The target is a bacterial protein containing a polymerase beta nucleotidyltransferase domain. Its binding site is mostly helical, with hydrophobic side chains set among charged and polar ones.

Target sequence: MKNIEDLKRFLISTFPEEEIILFGSRARGDASQHSDIDVAIRGKEKLKRALAEARFVIEESRLPYKVDLVDLSQAPYLETVIEKEGVVWH

Starting nanobody: DVQLVESGGGLVHPGGSLRLSCAASGRTFGIGAMGWFRQAPGKDREFVAAINRSGDSTYYADSVQGRFTISRDNDKNSVYLQMNSLKPEDTAVYYCAASYFNELPLREEDVFYWGRGTQVTVSS

Modelled complex:
């Protein structure tokens, strides 16, 4: 993985039945070149293992960004942020 | 940390058949599309066939459409290429390929892991 588009393609491949939402500075359009990539995953099933494995693949990749994957079911306080600025990837 | 091992190559007469196998091992979580590329001597590596993670979608190069069939067994982490009606122009080293993306066709720049290749020779 080399860029944000590759990250999106990987996440869609890995979580085909879950909602995938970009948030934070990159969703707002005020990100710098080195800003983190903040992504929320919303699904009905337990995601803990799948997210851990996905984070491992991302960390092993050549992606030059810090990626924060968040299980939205365990971070309900982010629903307001997602509603205001979220960019739907999936 | 993913290894791909091809097998099933060999020498066959024109009109014959071969079945290639590729076994994936190691940390295979997140592997999506898998497929085959081939390289003849003095030519660029070219796409042959690919299959998505679930195995419900396939894509073939025009030159092999109708003669080759790709399939997948996720319980064995394996992908297969049934090659029928082989022609001398099918002679090449065949490489197994795997991607973390699940899109077809499988583009060479999207391949994360390559096998070492298996030789297929179609000759009289």
């Amino acid at each position: 993985m080399k860029n944000i588009e590759d990250l999106k393609r990987f996440l869609i491949s890995t979580f085909p039945e879950e909602e995938i939402i970009l948030f934070g500075s990159r969703a707002r359009g005020d990100a710098s070149q080195h800003s983190d990539i903040d992504v929320a995953i919303r699904g009905k099933e337990k995601l803990k293992r799948a997210l851990a494995e996905a984070r491992f693949v991302i960390e092993e990749s050549r992606l030059p960004y810090k990626v924060d994957l968040v299980d939205l079911s365990q971070a309900p306080y982010l629903e307001t942020v997602i509603e205001k600025e979220g960019v739907v990837w999936h | 940390d993913v290894q791909l091992v091809e097998s099933g190559g060999g020498l066959v007469h024109p009109g014959g058949s071969l079945r290639l196998s590729c076994a994936a091992s190691g940390r295979t979580f997140g592997i999506g599309a898998m497929g085959w590329f081939r390289q003849a001597p003095g030519k660029d590596r070219e796409f042959v066939a690919a299959i998505n993670r679930s195995g419900d979608s396939t894509y073939y190069a025009d030159s092999v459409q109708g003669r080759f069939t790709i399939s997948r067994d996720n319980d064995k982490n394996s992908v297969y290429l049934q090659m029928n009606s082989l022609k001398p122009e099918d002679t090449a080293v065949y490489y197994c390929a795997a991607s973390y993306f699940n899109e077809l066709p499988l583009r060479e720049e999207d391949v994360f892991y390559w096998g070492r290749g298996t030789q297929v020779t179609v000759s009289s």

Numbering runs sequentially along each chain and follows no antibody scheme. All structures and binding effects are model predictions, and experiments might show otherwise. Each step makes its swaps in the parent sequence, the best nanobody so far, and is compared with it.

## Step 1: Positions 110 and 112

With tyrosine in place of Asp110 and asparagine in place of Phe112, predicted affinity falls sharply. In the parent, Asp110 forms a salt bridge with the target's Arg9, though it lies near the like-charged target Asp6, and Phe112 rests against target Met1. The variant cannot be placed confidently, perhaps because it gives up both a charge pair and a hydrophobic contact.

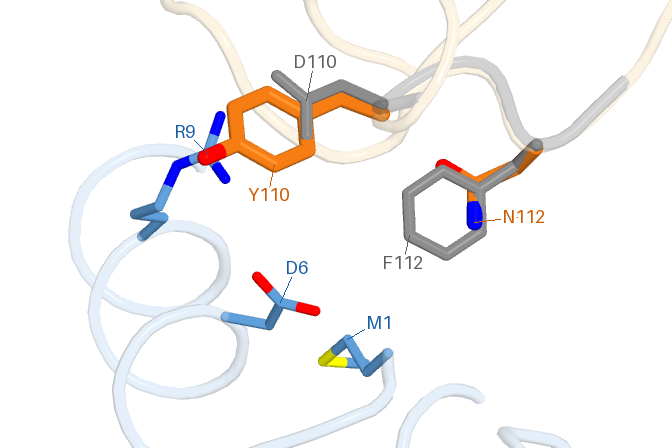
Tyr110 and Asn112 overlaid on the parent's pose near target Met1, Asp6 and Arg9, with old side chains gray, new ones orange and target residues blue. Only one of the repeated predictions is pictured each time, with dashes for its possible hydrogen bonds; only those that persist from model to model count as bonds in the text.

## Step 2: Positions 33, 53 and 110

Methionine in place of Ala33, tryptophan in place of Arg53 and glutamate in place of Asp110 bring a steep fall in predicted affinity. No reliable pose emerges. Ala33 has no steady contact to lose and glutamate keeps the negative charge, but tryptophan may be unable to reproduce Arg53's hydrogen bonds to target Ser13.

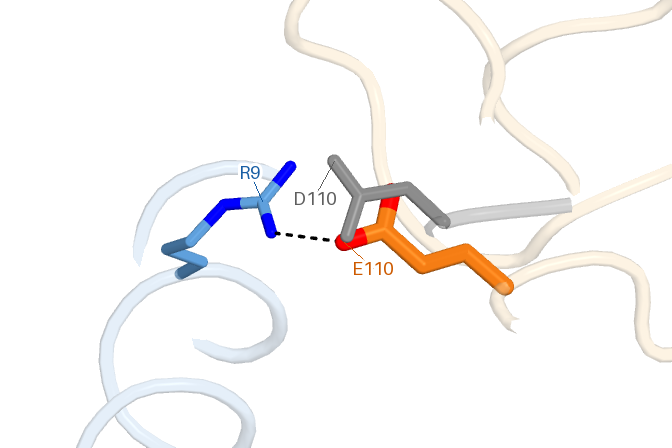
Glutamate in place of Asp110, with target Arg9.

## Step 3: Positions 30, 101 and 112

This step puts arginine in place of Gly30, aspartate in place of Phe101 and leucine in place of Phe112. Predicted affinity falls a long way, and the binding mode becomes uncertain. Gly30 only grazes target Phe10, whereas Phe101 lies against target Met1, Asp6, Arg9 and Phe10. Aspartate there would trade a broad ring for a negative charge close to Asp6, a plausible liability.

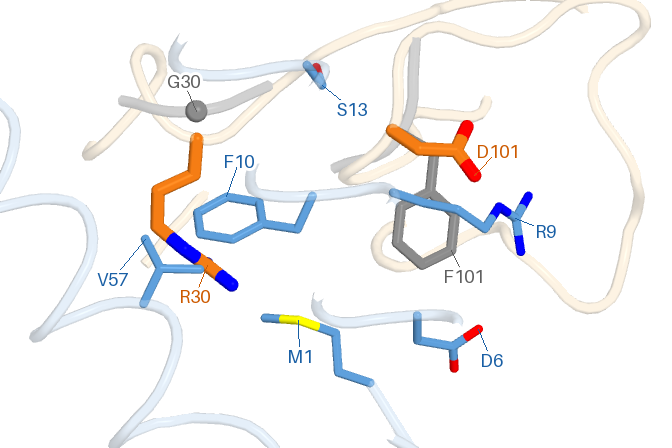
Asp101 and Arg30 overlaid on the parent's pose, with target Asp6, Arg9 and Phe10.

## Step 4: Positions 30, 32 and 103

Predicted affinity falls heavily with serine in place of Gly30, tyrosine in place of Gly32 and phenylalanine in place of Glu103. The model finds no convincing arrangement. Phenylalanine cannot keep Glu103's salt bridge with target Arg9, and tyrosine may crowd the spot where Gly32 brushes target Ser13.

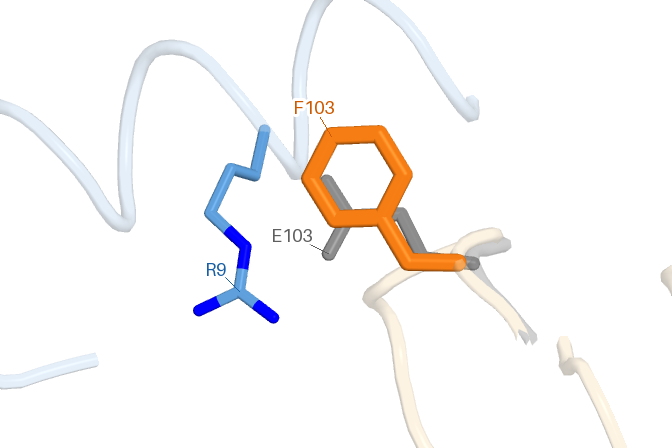
Phe103 overlaid on the parent's pose, with target Arg9.

## Step 5: Positions 27, 100 and 101

Here the swaps are phenylalanine in place of Arg27, valine in place of Tyr100 and asparagine in place of Phe101, and the fall in predicted affinity is large. In the parent, Arg27 pairs with target Glu53 and leans on Phe56, while Tyr100 covers target Phe10 and Val57. Losing that charge and two neighbouring rings may explain why no dependable pose remains.

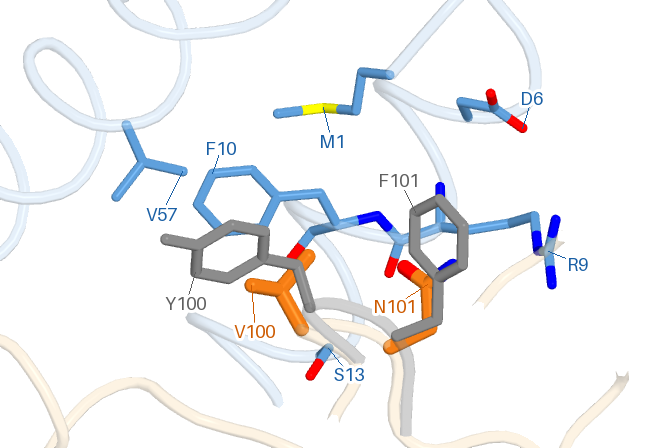
Asn101 and Val100 overlaid on the parent's pose, with target Arg9, Phe10 and Val57.

## Step 6: Positions 27, 100 and 112

Given threonine in place of Arg27, arginine in place of Tyr100 and glutamate in place of Phe112, predicted affinity falls. Thr27 still meets target Phe56 but lacks the salt bridge to Glu53. Arg100 keeps target Val57 but loses Phe10 and the backbone hydrogen bond to Ser13, and Glu112 hardly reaches target Met1.

Elsewhere, binder Asp1 and Asn102 gain backbone hydrogen bonds to target Glu60 and Ser13, respectively. These apparently cannot offset the losses, which extend to contacts made by binder Phe29, Arg53 and Phe101.

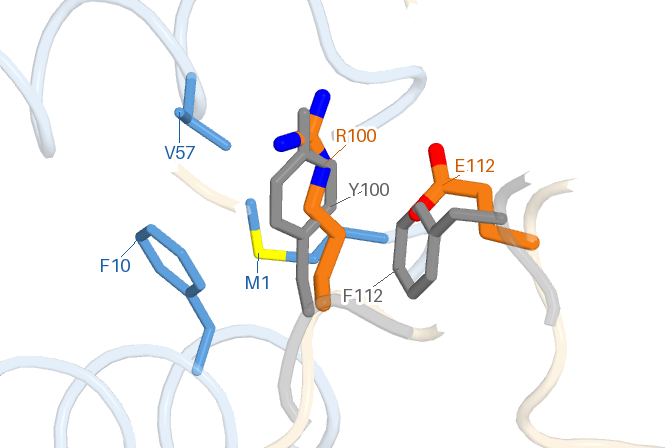
Arginine in place of Tyr100 and glutamate in place of Phe112, with target Met1, Phe10 and Val57.

## Step 7: Positions 53 and 110

Threonine in place of Arg53 and serine in place of Asp110 make predicted affinity fall steeply, leaving no trustworthy pose. Threonine is probably too short to reach target Ser13 as arginine does, and neutral serine cannot form a salt bridge with target Arg9.

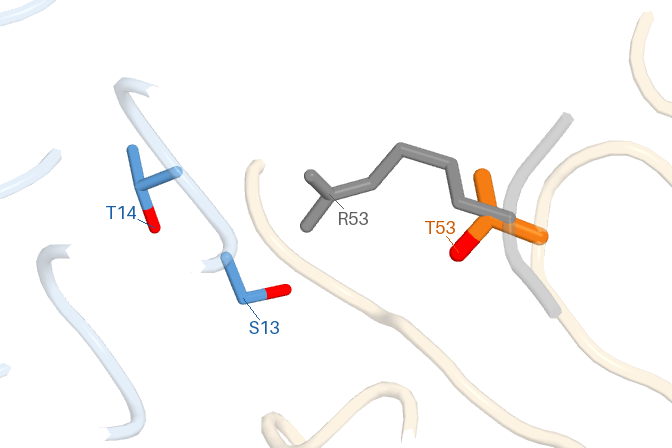
Threonine in place of Arg53, with target Ser13 and Thr14.

## Step 8: Positions 100, 101 and 112

The nanobody takes isoleucine in place of Tyr100, methionine in place of Phe101 and alanine in place of Phe112. Predicted affinity falls markedly, and the complex is left unresolved. All three replacements are hydrophobic, which suggests that the surface around target Phe10 and Met1 also needs the size or flat shape of at least some of these rings.

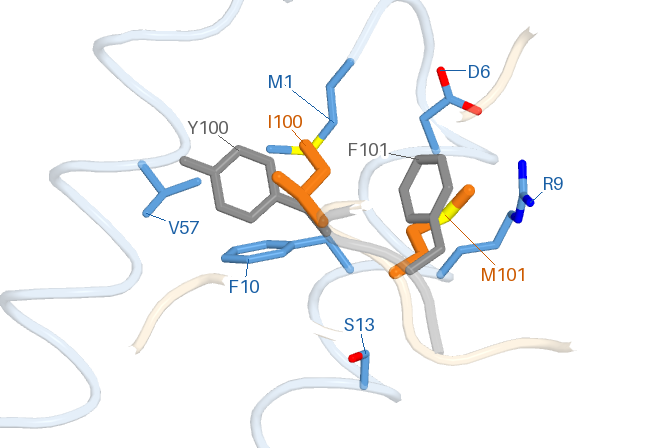
Met101 and Ile100 overlaid on the parent's pose, with target Met1, Phe10 and Val57.

## Step 9: Positions 29, 102 and 103

A large fall in predicted affinity follows isoleucine in place of Phe29, serine in place of Asn102 and threonine in place of Glu103. The parent's Phe29 nestles among target Thr14, Ala50, Glu53 and Ala54, and Asn102 sits against target Ser13. The variant has no well-defined pose. Its smaller side chains may fill these spots poorly, and threonine removes a charge partner for target Arg9.

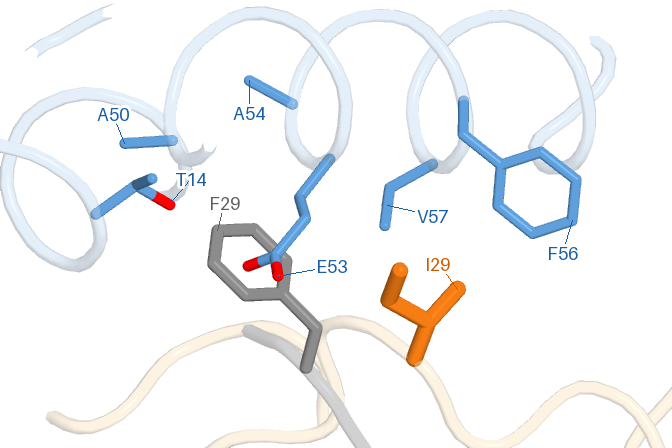
Isoleucine in place of Phe29, with target Thr14, Ala50, Glu53 and Ala54.

## Step 10: Positions 53 and 102

With lysine in place of Arg53 and aspartate in place of Asn102, predicted affinity rises. Lys53 keeps the hydrogen bond to the backbone of target Ser13, though arginine's second bond to that residue is gone. Asp102 sits against Ser13 as asparagine does. Both swaps roughly preserve shape, but the contacts do not explain the gain. This variant becomes the parent sequence.

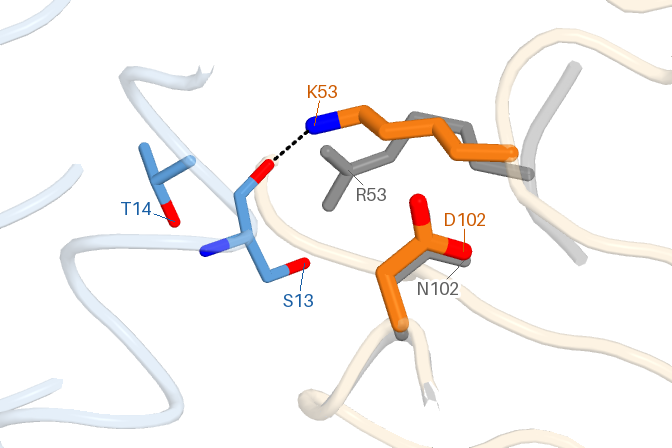
Lysine in place of Arg53 and aspartate in place of Asn102, with target Ser13 and Thr14.

## Step 11: Positions 29, 100 and 112

Tyrosine in place of Phe29, phenylalanine in place of Tyr100 and isoleucine in place of Phe112 cause predicted affinity to fall sharply. Tyr29 loses target Ala54, perhaps because its hydroxyl fits badly among small residues. Phe100 still covers target Phe10 and Val57 but drops the backbone hydrogen bond to Ser13, while binder Asp102 gains one. Ile112 loses steady contact with target Met1. Even modest swaps can be costly together.

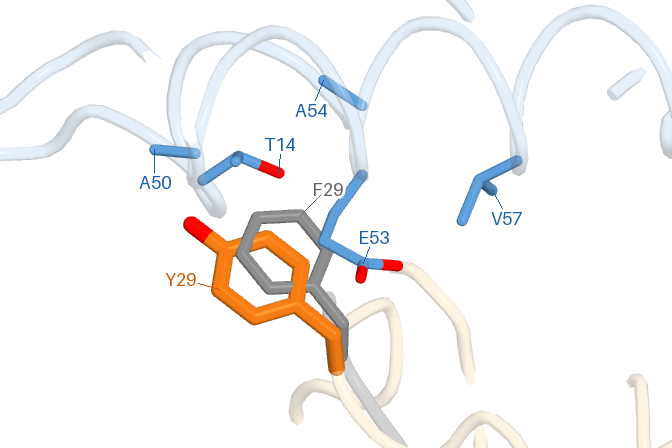
Tyrosine in place of Phe29, with target Thr14, Ala50, Glu53 and Ala54.

## Step 12: Positions 32, 53 and 101

Predicted affinity rises with serine in place of Gly32, arginine in place of Lys53 and tyrosine in place of Phe101. Ser32 only brushes target Ser13, as glycine does, and the restored Arg53 keeps the hydrogen bond to that residue's backbone. Tyr101 holds target Asp6, Arg9 and Phe10 but lets go of Met1.

Binder Asp102 gains a backbone hydrogen bond to Ser13. That may help, as may a more polar ring beside charged residues, but no single swap can be credited. All three carry forward in the new parent sequence.

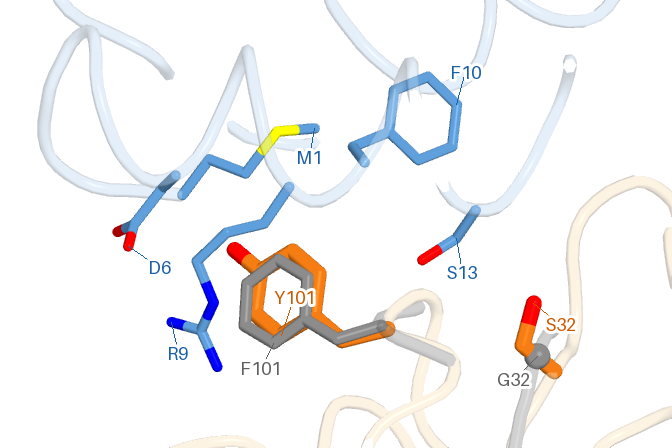
Tyrosine in place of Phe101 and serine in place of Gly32, with target Asp6, Arg9, Phe10 and Ser13.

## Step 13: Positions 27, 100 and 102

This variant has isoleucine in place of Arg27, arginine in place of Tyr100 and lysine in place of Asp102, and its predicted affinity falls far. Its placement is unreliable. As in step 6, the partner for target Glu53 and the ring over target Phe10 disappear together. Two new positive charges may also suit the surroundings of target Arg9 poorly.

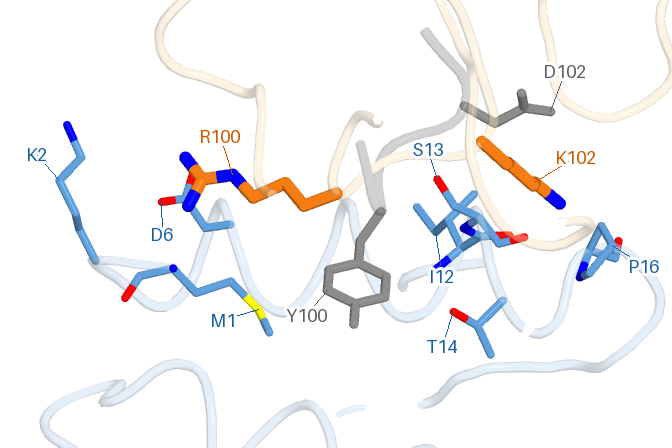
Arg100 and Lys102 overlaid on the parent's pose, with target Asp6, Ser13 and Thr14.

## Step 14: Positions 53 and 107

Isoleucine in place of Arg53 and asparagine in place of Arg107 produce a large fall in predicted affinity, with no clear pose. Removing Arg107 should ease repulsion from target Arg9. Suspicion therefore rests more on isoleucine, whose side chain cannot donate a hydrogen bond to target Ser13, although Arg107 could have a structural role.

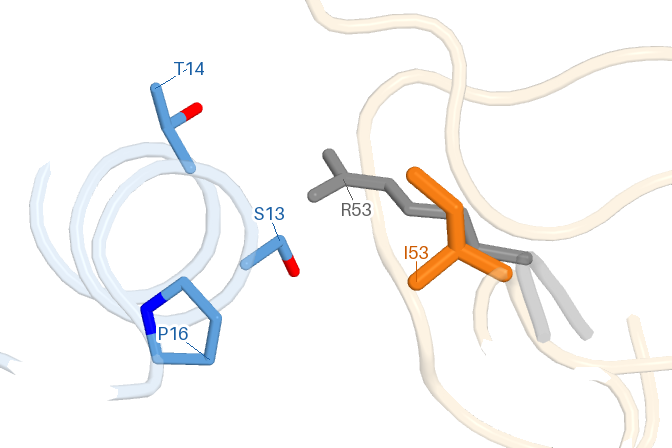
Isoleucine in place of Arg53, with target Ser13, Thr14 and Pro16.

## Step 15: Positions 53 and 103

With histidine in place of Arg53 and tryptophan in place of Glu103, predicted affinity falls steeply. The model cannot settle the nanobody on the target. Histidine may lack the reach to bond with the backbone of target Ser13, and tryptophan forfeits a salt bridge with target Arg9.

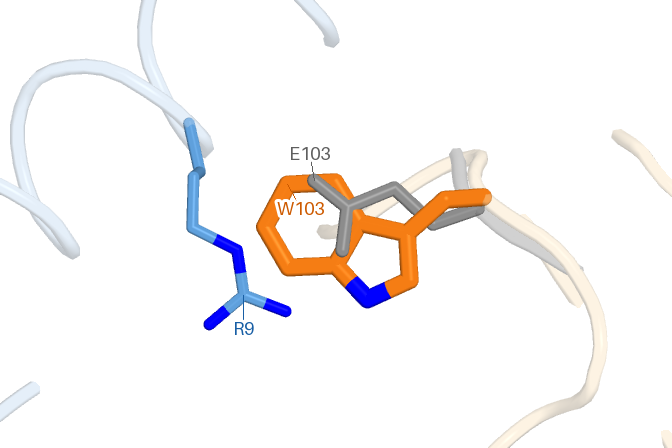
Trp103 overlaid on the parent's pose, with target Arg9.

## Step 16: Positions 101 and 102

Predicted affinity falls heavily on putting arginine in place of Tyr101 and proline in place of Asp102. No credible pose is found. Arginine would replace a ring with a positive charge beside target Arg9. Proline restricts the loop and has no backbone NH, so it may disrupt the hydrogen bond to target Ser13.

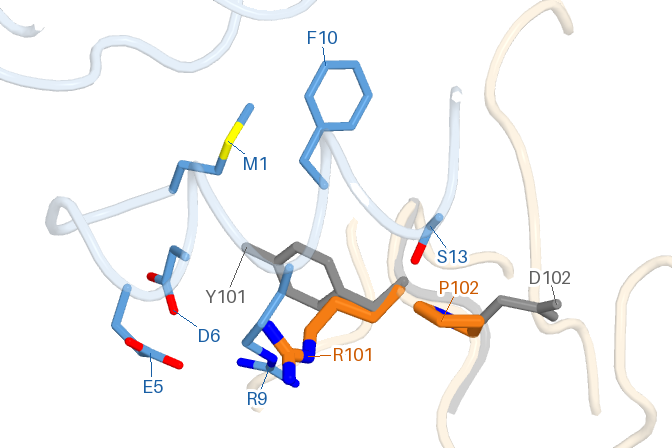
Arg101 and Pro102 overlaid on the parent's pose, with target Asp6, Arg9, Phe10 and Ser13.

## Step 17: Positions 29, 103 and 110

The swaps are tryptophan in place of Phe29, glutamine in place of Glu103 and glycine in place of Asp110. Predicted affinity falls sharply. The nanobody adopts a different pose, with Trp29 against target Thr80 and Val81, while Gln103 and Gly110 make no steady contacts. Both salt bridges to target Arg9 are gone, and tryptophan may be too large for the original niche.

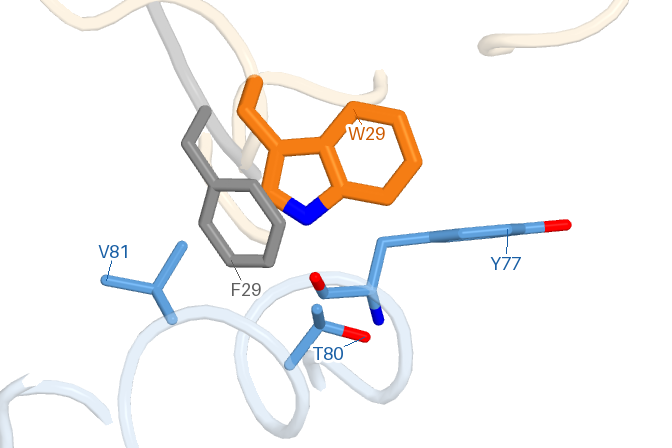
Tryptophan in place of Phe29, with the parent laid onto the variant's pose near target Tyr77, Thr80 and Val81.

## Step 18: Positions 101, 102 and 112

Under phenylalanine in place of Tyr101, alanine in place of Asp102 and histidine in place of Phe112, predicted affinity falls. Phe101 regains target Met1, but His112 only skims it. Ala102 loses the backbone hydrogen bond and most of the contact with target Ser13. Binder Tyr100 picks up a backbone bond to Ser13, apparently too little to compensate.

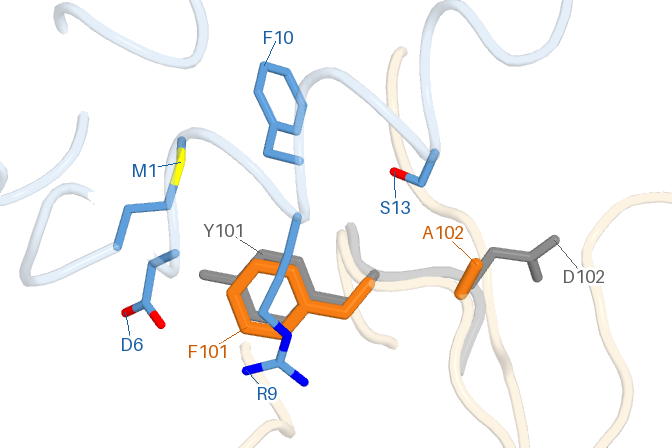
Phenylalanine in place of Tyr101 and alanine in place of Asp102, with target Asp6, Arg9, Phe10 and Ser13.

## What the predictions favor

The best design comes from step 12, with a confidently modelled interface and a predicted affinity far above the start. Its net changes are serine in place of Gly32, tyrosine in place of Phe101 and aspartate in place of Asn102.

Final nanobody: DVQLVESGGGLVHPGGSLRLSCAASGRTFGISAMGWFRQAPGKDREFVAAINRSGDSTYYADSVQGRFTISRDNDKNSVYLQMNSLKPEDTAVYYCAASYYDELPLREEDVFYWGRGTQVTVSS

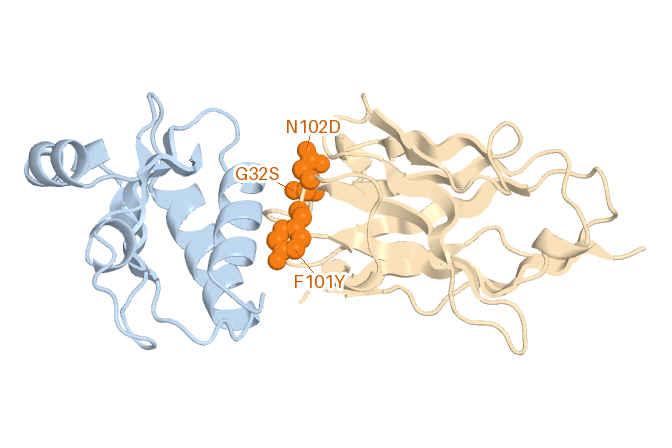
The whole final complex, with the target pale blue, the binder pale orange and side chains that differ from the start as orange spheres.

Because swaps always come in groups, preferences at single positions are inferences. The predictions favor aromatic rings on the binder: Phe29 between target Thr14, Ala50 and Ala54, Tyr100 over target Phe10 and Val57, tyrosine or phenylalanine at 101 against target Asp6, Arg9 and Phe10, and Phe112 on target Met1.

Around these rings, they favor acidic Glu103 and Asp110 facing target Arg9, and Arg27 facing target Glu53. Target Ser13 is best served by a long, basic hydrogen-bond donor at binder position 53, either arginine or lysine, with aspartate at 102 and a small residue at 32.

The changes to avoid are replacing the rings with aliphatic or charged side chains, enlarging Phe29, removing the acids that pair with target Arg9, and putting a short or aromatic side chain at binder position 53.